Q: The target is a GIY-YIG nuclease family protein with this sequence: MKGTYVLVIKVKKKINICIGKLGKFTFPTGYYIYIGSGQNNLEKRVQRHLRKEKKLFWHVDYLLNHPEVEIKKIWIREGKRWECNLARKIAKDTGFKAMISKFGSSDCGCETHLFLVLKPGKEDKVLKQNRFFLLDSI

The starting design is a 67-residue minibinder: QFFYGELTPLQARIVKSIVLRYGRPGQAEKARRKLREYERAYREGELSEQLYRVHRDALERVLRAQQ

A model of the two together, with the target as the first chain:
Amino acid sequence: MKGTYVLVIKVKKKINICIGKLGKFTFPTGYYIYIGSGQNNLEKRVQRHLRKEKKLFWHVDYLLNHPEVEIKKIWIREGKRWECNLARKIAKDTGFKAMISKFGSSDCGCETHLFLVLKPGKEDKVLKQNRFFLLDSI
Amino acid sequence: QFFYGELTPLQARIVKSIVLRYGRPGQAEKARRKLREYERAYREGELSEQLYRVHRDALERVLRAQQ
């Protein structure tokens, strides 16, 4: 399907990671959201994110490759336009923090597509309010 | 076993999520409500047929196991 997806990511311990050409960053323990999209096959793109053994291409690949990082929930919405729409809304929400400029947004005007969740449960509320559909919860 | 044939990593994760959330005693009504929700989402174009079918099949299996 064509659509927007949100990965709810748990970082189990404080870690330090090089994110491609963006540089080295420290990720505190906690929950993060990553906002992405698929033009023709959202399912195939999400399936690729679930694999641990893959060539590192996108910024999020470097984060997801770390053993202390796991995907806990996947939310989707039909339509690719919600990727930047949601990213802009989240950037203004005090329950979230933009950690890394240009993460997953190098080809668009958004500040970032990766956010630290500051208020537990806020990600569920915002995603429901923005009509995202929960695919799973591990 | 809750599935037949080869599942993709995403499909396997969906099946696991459904078993964890709805496979416990007393969850049948919630499972039936969720099954109706997925069917509506599919009819309205919010889910692909592939995503709808894997959710439907997993929920139906959980419901049969609780009878």

Where do they meet?

A: On helix 2 of the binder, L10 nestles against target E43, V46, Q47 and L50, while R13 forms a salt bridge with target D136 and hydrogen bonds to the target backbone at I71 and K72. Further along the binder, A41 meets target F133, S48 and L51 meet target E43, and H55 meets target L135. All structures and binding effects here are computed predictions, not measurements.

Q: What happens with K16R, K34R and E46M?

A: Predicted affinity rises, and this design becomes the current lead. In helix 3, K34 has no stable partner, but R34 hydrogen bonds to the backbone of target L134. Loop residue E46 only grazes target M1, whereas M46 lies against target F133, a natural partner for a nonpolar chain. In helix 2, R16 loses lysine's contact with target I138. Either new contact could explain the gain, but no edit is isolated.

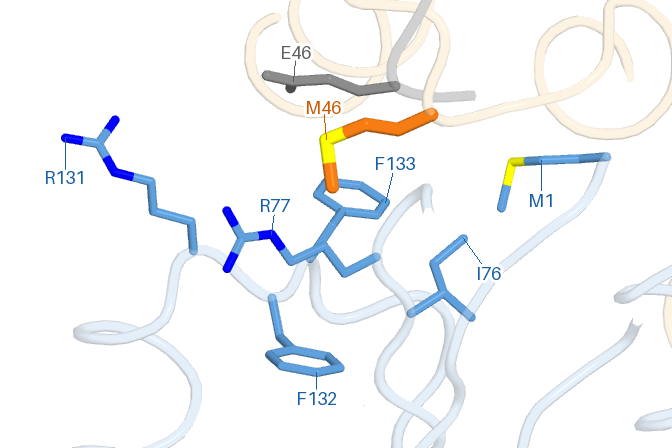
E46M, with the old side chain gray, the new one orange, and target residues including M1 and F133 blue. Throughout, dashed lines are the polar contacts of just the one model drawn; the text follows the consensus of the predictions, so the two can differ.

Q: How about T8D, I14N and L51R?

A: The modelled interaction gets much weaker. Loop residue D8 retains threonine's hydrogen bond to target Q47, N14 still touches target D136, and R51 in helix 4 even adds a salt bridge to target E43. Elsewhere, binder S17 switches hydrogen-bond partners and H55 loses its bond. Making two nonpolar positions polar may cost more than the salt bridge returns.

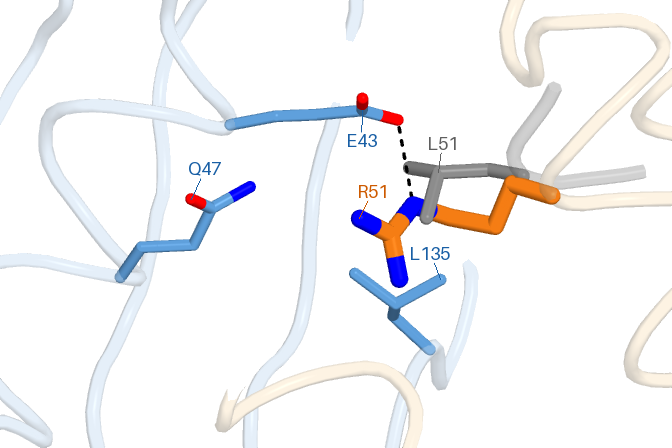
L51R beside target E43, Q47 and L135.

Q: What do R13I, M46W and L47I do?

A: This design underperforms badly in silico, with no reliable placement on the target. In the current lead, R13 lies along target L50, I71 and I138 and pairs with target D136, while loop residues M46 and L47 rest on target F133. Isoleucine lacks arginine's reach and charge, a plausible cause, though the loop edits may contribute.

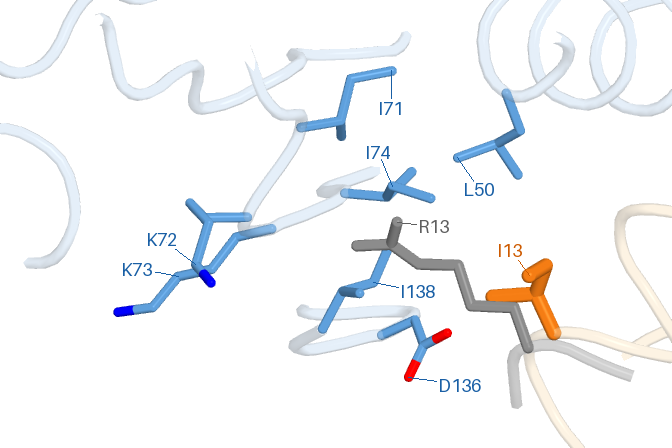
R13I among target L50, I71, D136 and I138.

Q: And V19F alone?

A: Predicted affinity is essentially unchanged, so the current lead stays. Neither valine nor phenylalanine at this helix 2 position makes lasting contact with the target.

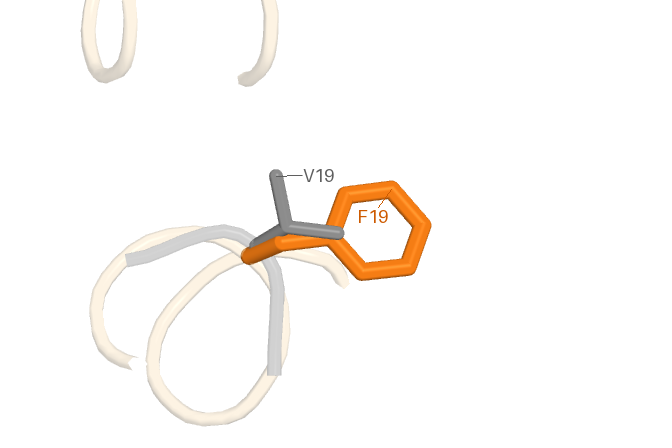
V19F, with no target residue close enough to draw.

Q: What about R13A, E37F and L47F?

A: They are predicted to weaken binding greatly, and no dependable complex emerges. Alanine cannot make R13's salt bridge or its bond to the target backbone. Binder E37, in helix 3, skims target F133 and L47 leans on it, but offering that ring aromatic neighbours does not rescue the design. Suspicion again falls on losing R13, without proof.

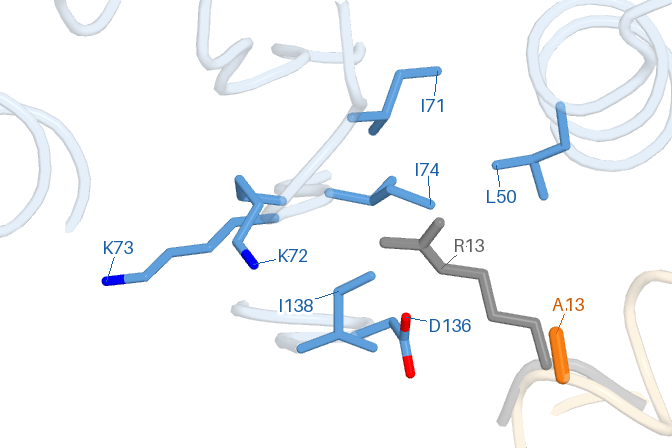
R13A overlaid on the earlier pose, near target L50, I71 and D136.

Q: How does L51N fare?

A: Predicted affinity falls. Leucine sits against target E43, and asparagine replaces that packing with a hydrogen bond. Glutamate has a nonpolar stem, and covering it may be worth more than a bond that competes with water.

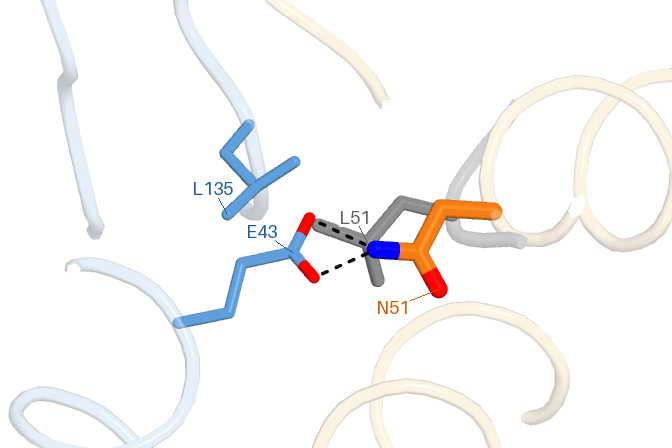
L51N next to target E43 and L135.

Q: What does F3N do?

A: The design is about level with the current lead in silico and is not kept. This helix 1 position has no consistent target contact, whether aromatic or polar.

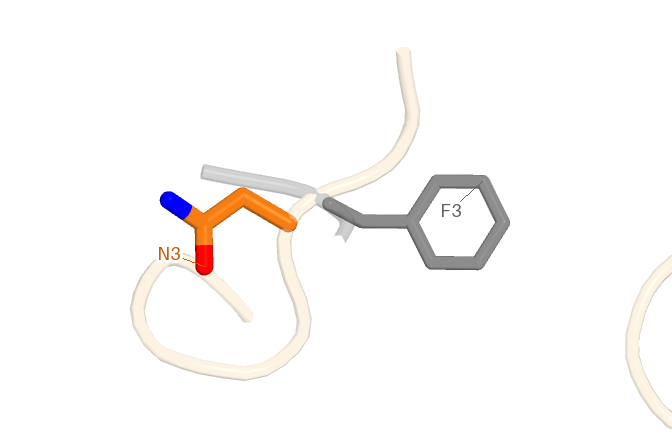
F3N, with no target residue within drawing range.

Q: And T8I, I14M and S17D?

A: Predicted affinity falls steeply, leaving the binder's position uncertain. Isoleucine lacks the hydroxyl that T8 can offer target Q47. In the current lead, I14 touches target D136 and S17 hydrogen bonds to it, so D17 would put like charges together. Repulsion is a reasonable guess, but the edits cannot be separated.

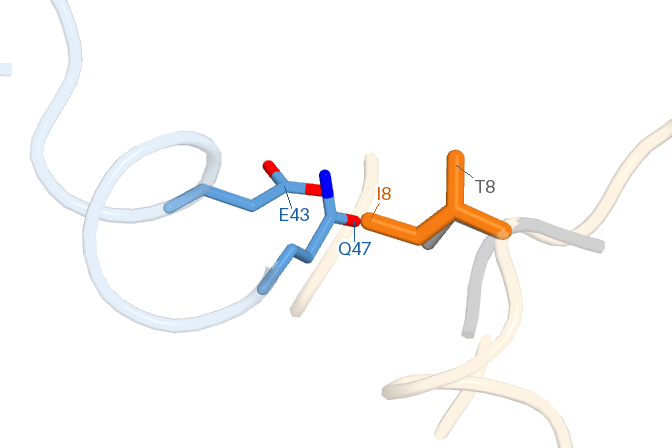
T8I overlaid on the earlier pose, beside target E43 and Q47.

Q: What comes of R21K, A41S and M46P?

A: The modelled interaction gets weaker. K21, in helix 2, keeps arginine's contact with target S137 and adds a bond to its backbone. S41, in helix 3, still touches target F133 but is more polar than alanine, and P46 leaves that ring for target M1, I76 and R77. Poorer nonpolar cover for the ring may outweigh the additions.

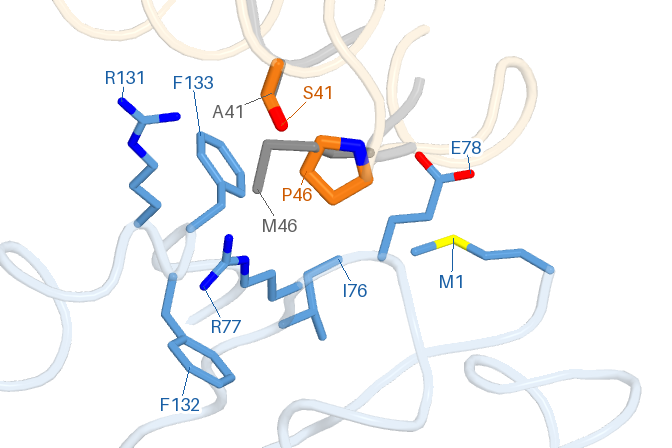
M46P and A41S with target M1, I76, R77 and F133.

Q: What about H55A?

A: It outperforms the current lead by a wide margin in silico and takes its place. H55, in helix 4, touches target L135 and hydrogen bonds to its backbone; alanine does neither. However, binder R34 now bonds to that backbone, and M46 gains contact with target I76 and R77. The histidine may have been occupying a site that the arginine serves better.

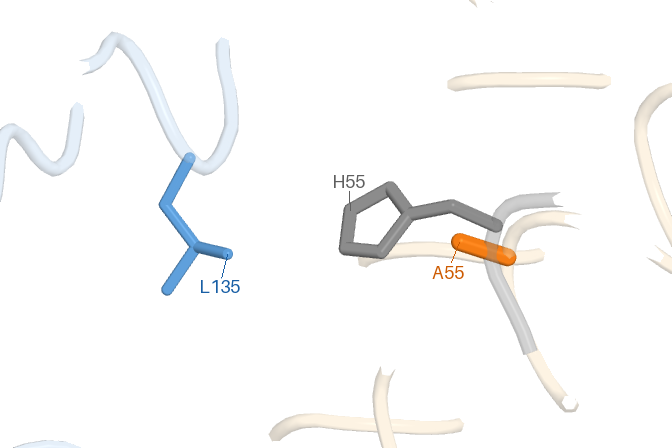
H55A beside target L135.

Q: How do P9L, I14L and S17Q compare?

A: The modelled interaction hardly changes, and these helix 2 edits are dropped. L9 keeps proline's contact with target Q47 and also reaches target R51. L14 touches target L135 and D136 as isoleucine does, while Q17 gives up serine's hydrogen bond to target D136. Small gains and losses may cancel.

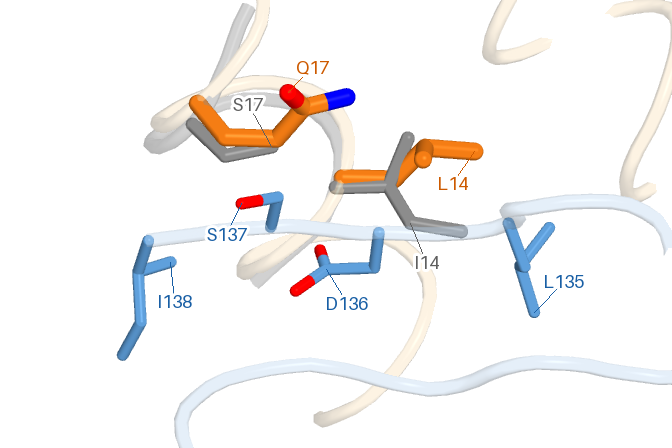
S17Q and I14L facing target L135, D136, S137 and I138.

Q: And P9N, V19F and R21N?

A: Together they are predicted to strengthen binding, and all join the current lead. N9 stays against target Q47 and adds a hydrogen bond to its backbone, which proline cannot donate. Where R21 only brushes target S137, N21 bonds to its backbone, as does binder S17, which lets go of target D136. F19 still has no stable partner, so the asparagines, whose short amides suit exposed backbone, seem the likelier contributors.

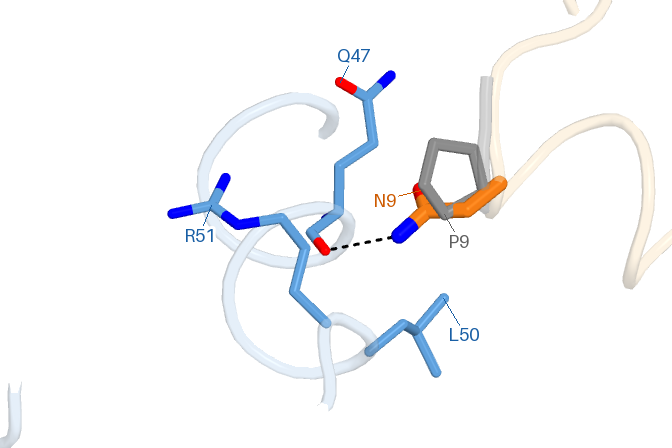
P9N near target Q47, L50 and R51.

Q: What happens with L51F?

A: Predicted affinity falls sharply. Phenylalanine contacts target E43 just as leucine does, but binder R13 loses its bond to the backbone of target K72 and its contact with target I74. The bulky ring may shift how the whole binder sits.

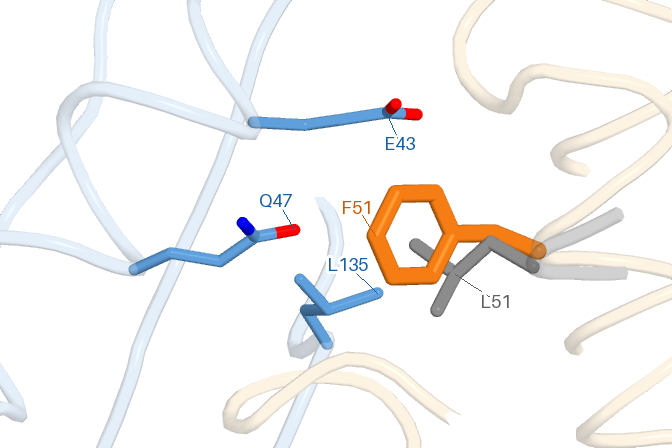
L51F with target E43, Q47 and L135.

Q: How about F2P, N9P and L51A?

A: Predicted binding holds about steady, so the current lead stands. Position 2, in helix 1, is off the interface either way. P9 forfeits the bond to the backbone of target Q47, and A51 scarcely reaches target E43. The contacts do not explain why these losses are tolerated, but the result suggests that neither N9 nor L51 is indispensable.

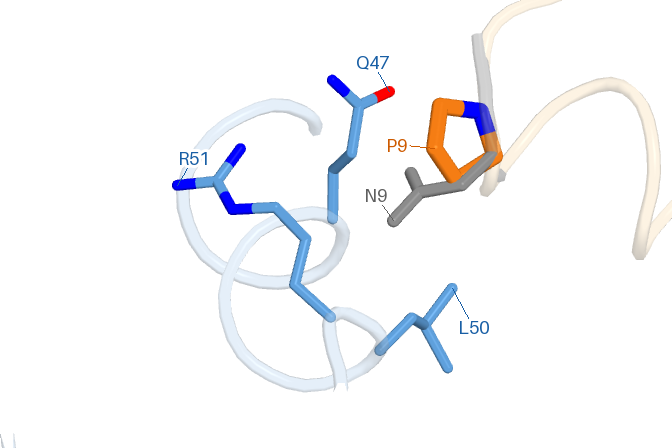
N9P alongside target Q47, L50 and R51.

Q: What do M46Q, L47E and L51M do?

A: The design underperforms heavily in silico and finds no convincing binding mode. Binder M46 and L47 both cover target F133 in the current lead, and an amide and an acid probably suit that ring poorly. Replacing the leucine beside target E43 with methionine may also matter.

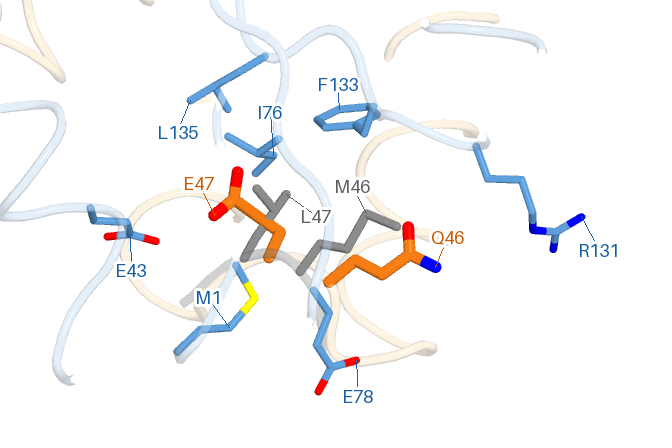
M46Q and L47E overlaid on the earlier pose, near target I76, E78 and F133.

Q: And L10K, R34K and L51F?

A: The modelled interaction gets far weaker, with no trustworthy structure for the complex. L10K puts a charge where leucine fits among target V46, L50 and L135. R34K removes the arginine that bonds to the target backbone at L134 and L135. Since L51F is already very damaging alone, the cost of the other edits is unknown.

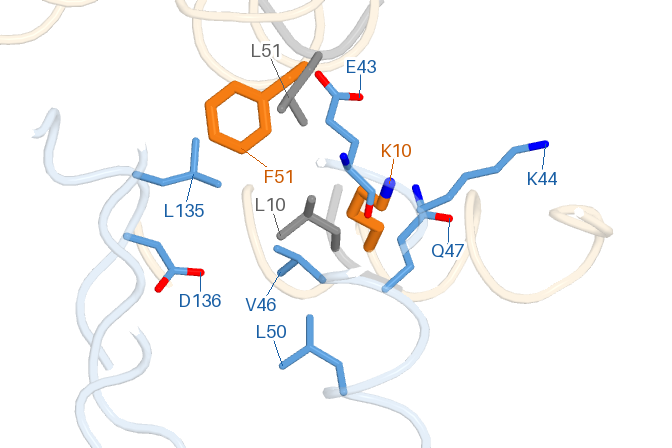
L10K and L51F overlaid on the earlier pose, amid target E43, V46, L50 and L135.

Q: Which design comes out best overall?

A: The one carrying P9N, K16R, V19F, R21N, K34R, E46M and H55A, which far outperforms the start in silico and has a confidently predicted interface: QFFYGELTNLQARIVRSIFLNYGRPGQAEKARRRLREYERAYREGMLSEQLYRVARDALERVLRAQQ

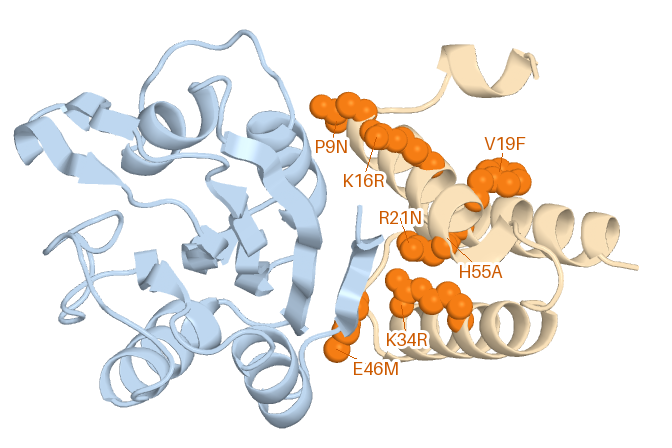
The final complex, with the target pale blue, the binder pale orange, and side chains that differ from the start as orange spheres.

Q: What does this target want from a binder?

A: The predictions favor a nonpolar side chain such as leucine at binder position 10, against target V46, L50 and L135, and arginine at 13, pairing with target D136 and bonding to nearby backbone. They also favor a largely nonpolar surround for target F133, supplied by binder Y38, A41, M46 and L47. The target's exposed backbone suits hydrogen-bond donors: binder R34 for target L134 and L135, and binder S17 and N21 for target S137. These preferences are inferred from contacts and combined edits.

Single edits give firmer evidence, favoring alanine over histidine at binder position 55 and leucine over asparagine or phenylalanine at 51, where alanine also seems tolerated. For the binder, the predictions argue against shortening R13, putting charge at 10, placing an acid opposite target D136, making the neighbours of target F133 polar, or making 51 polar or bulky.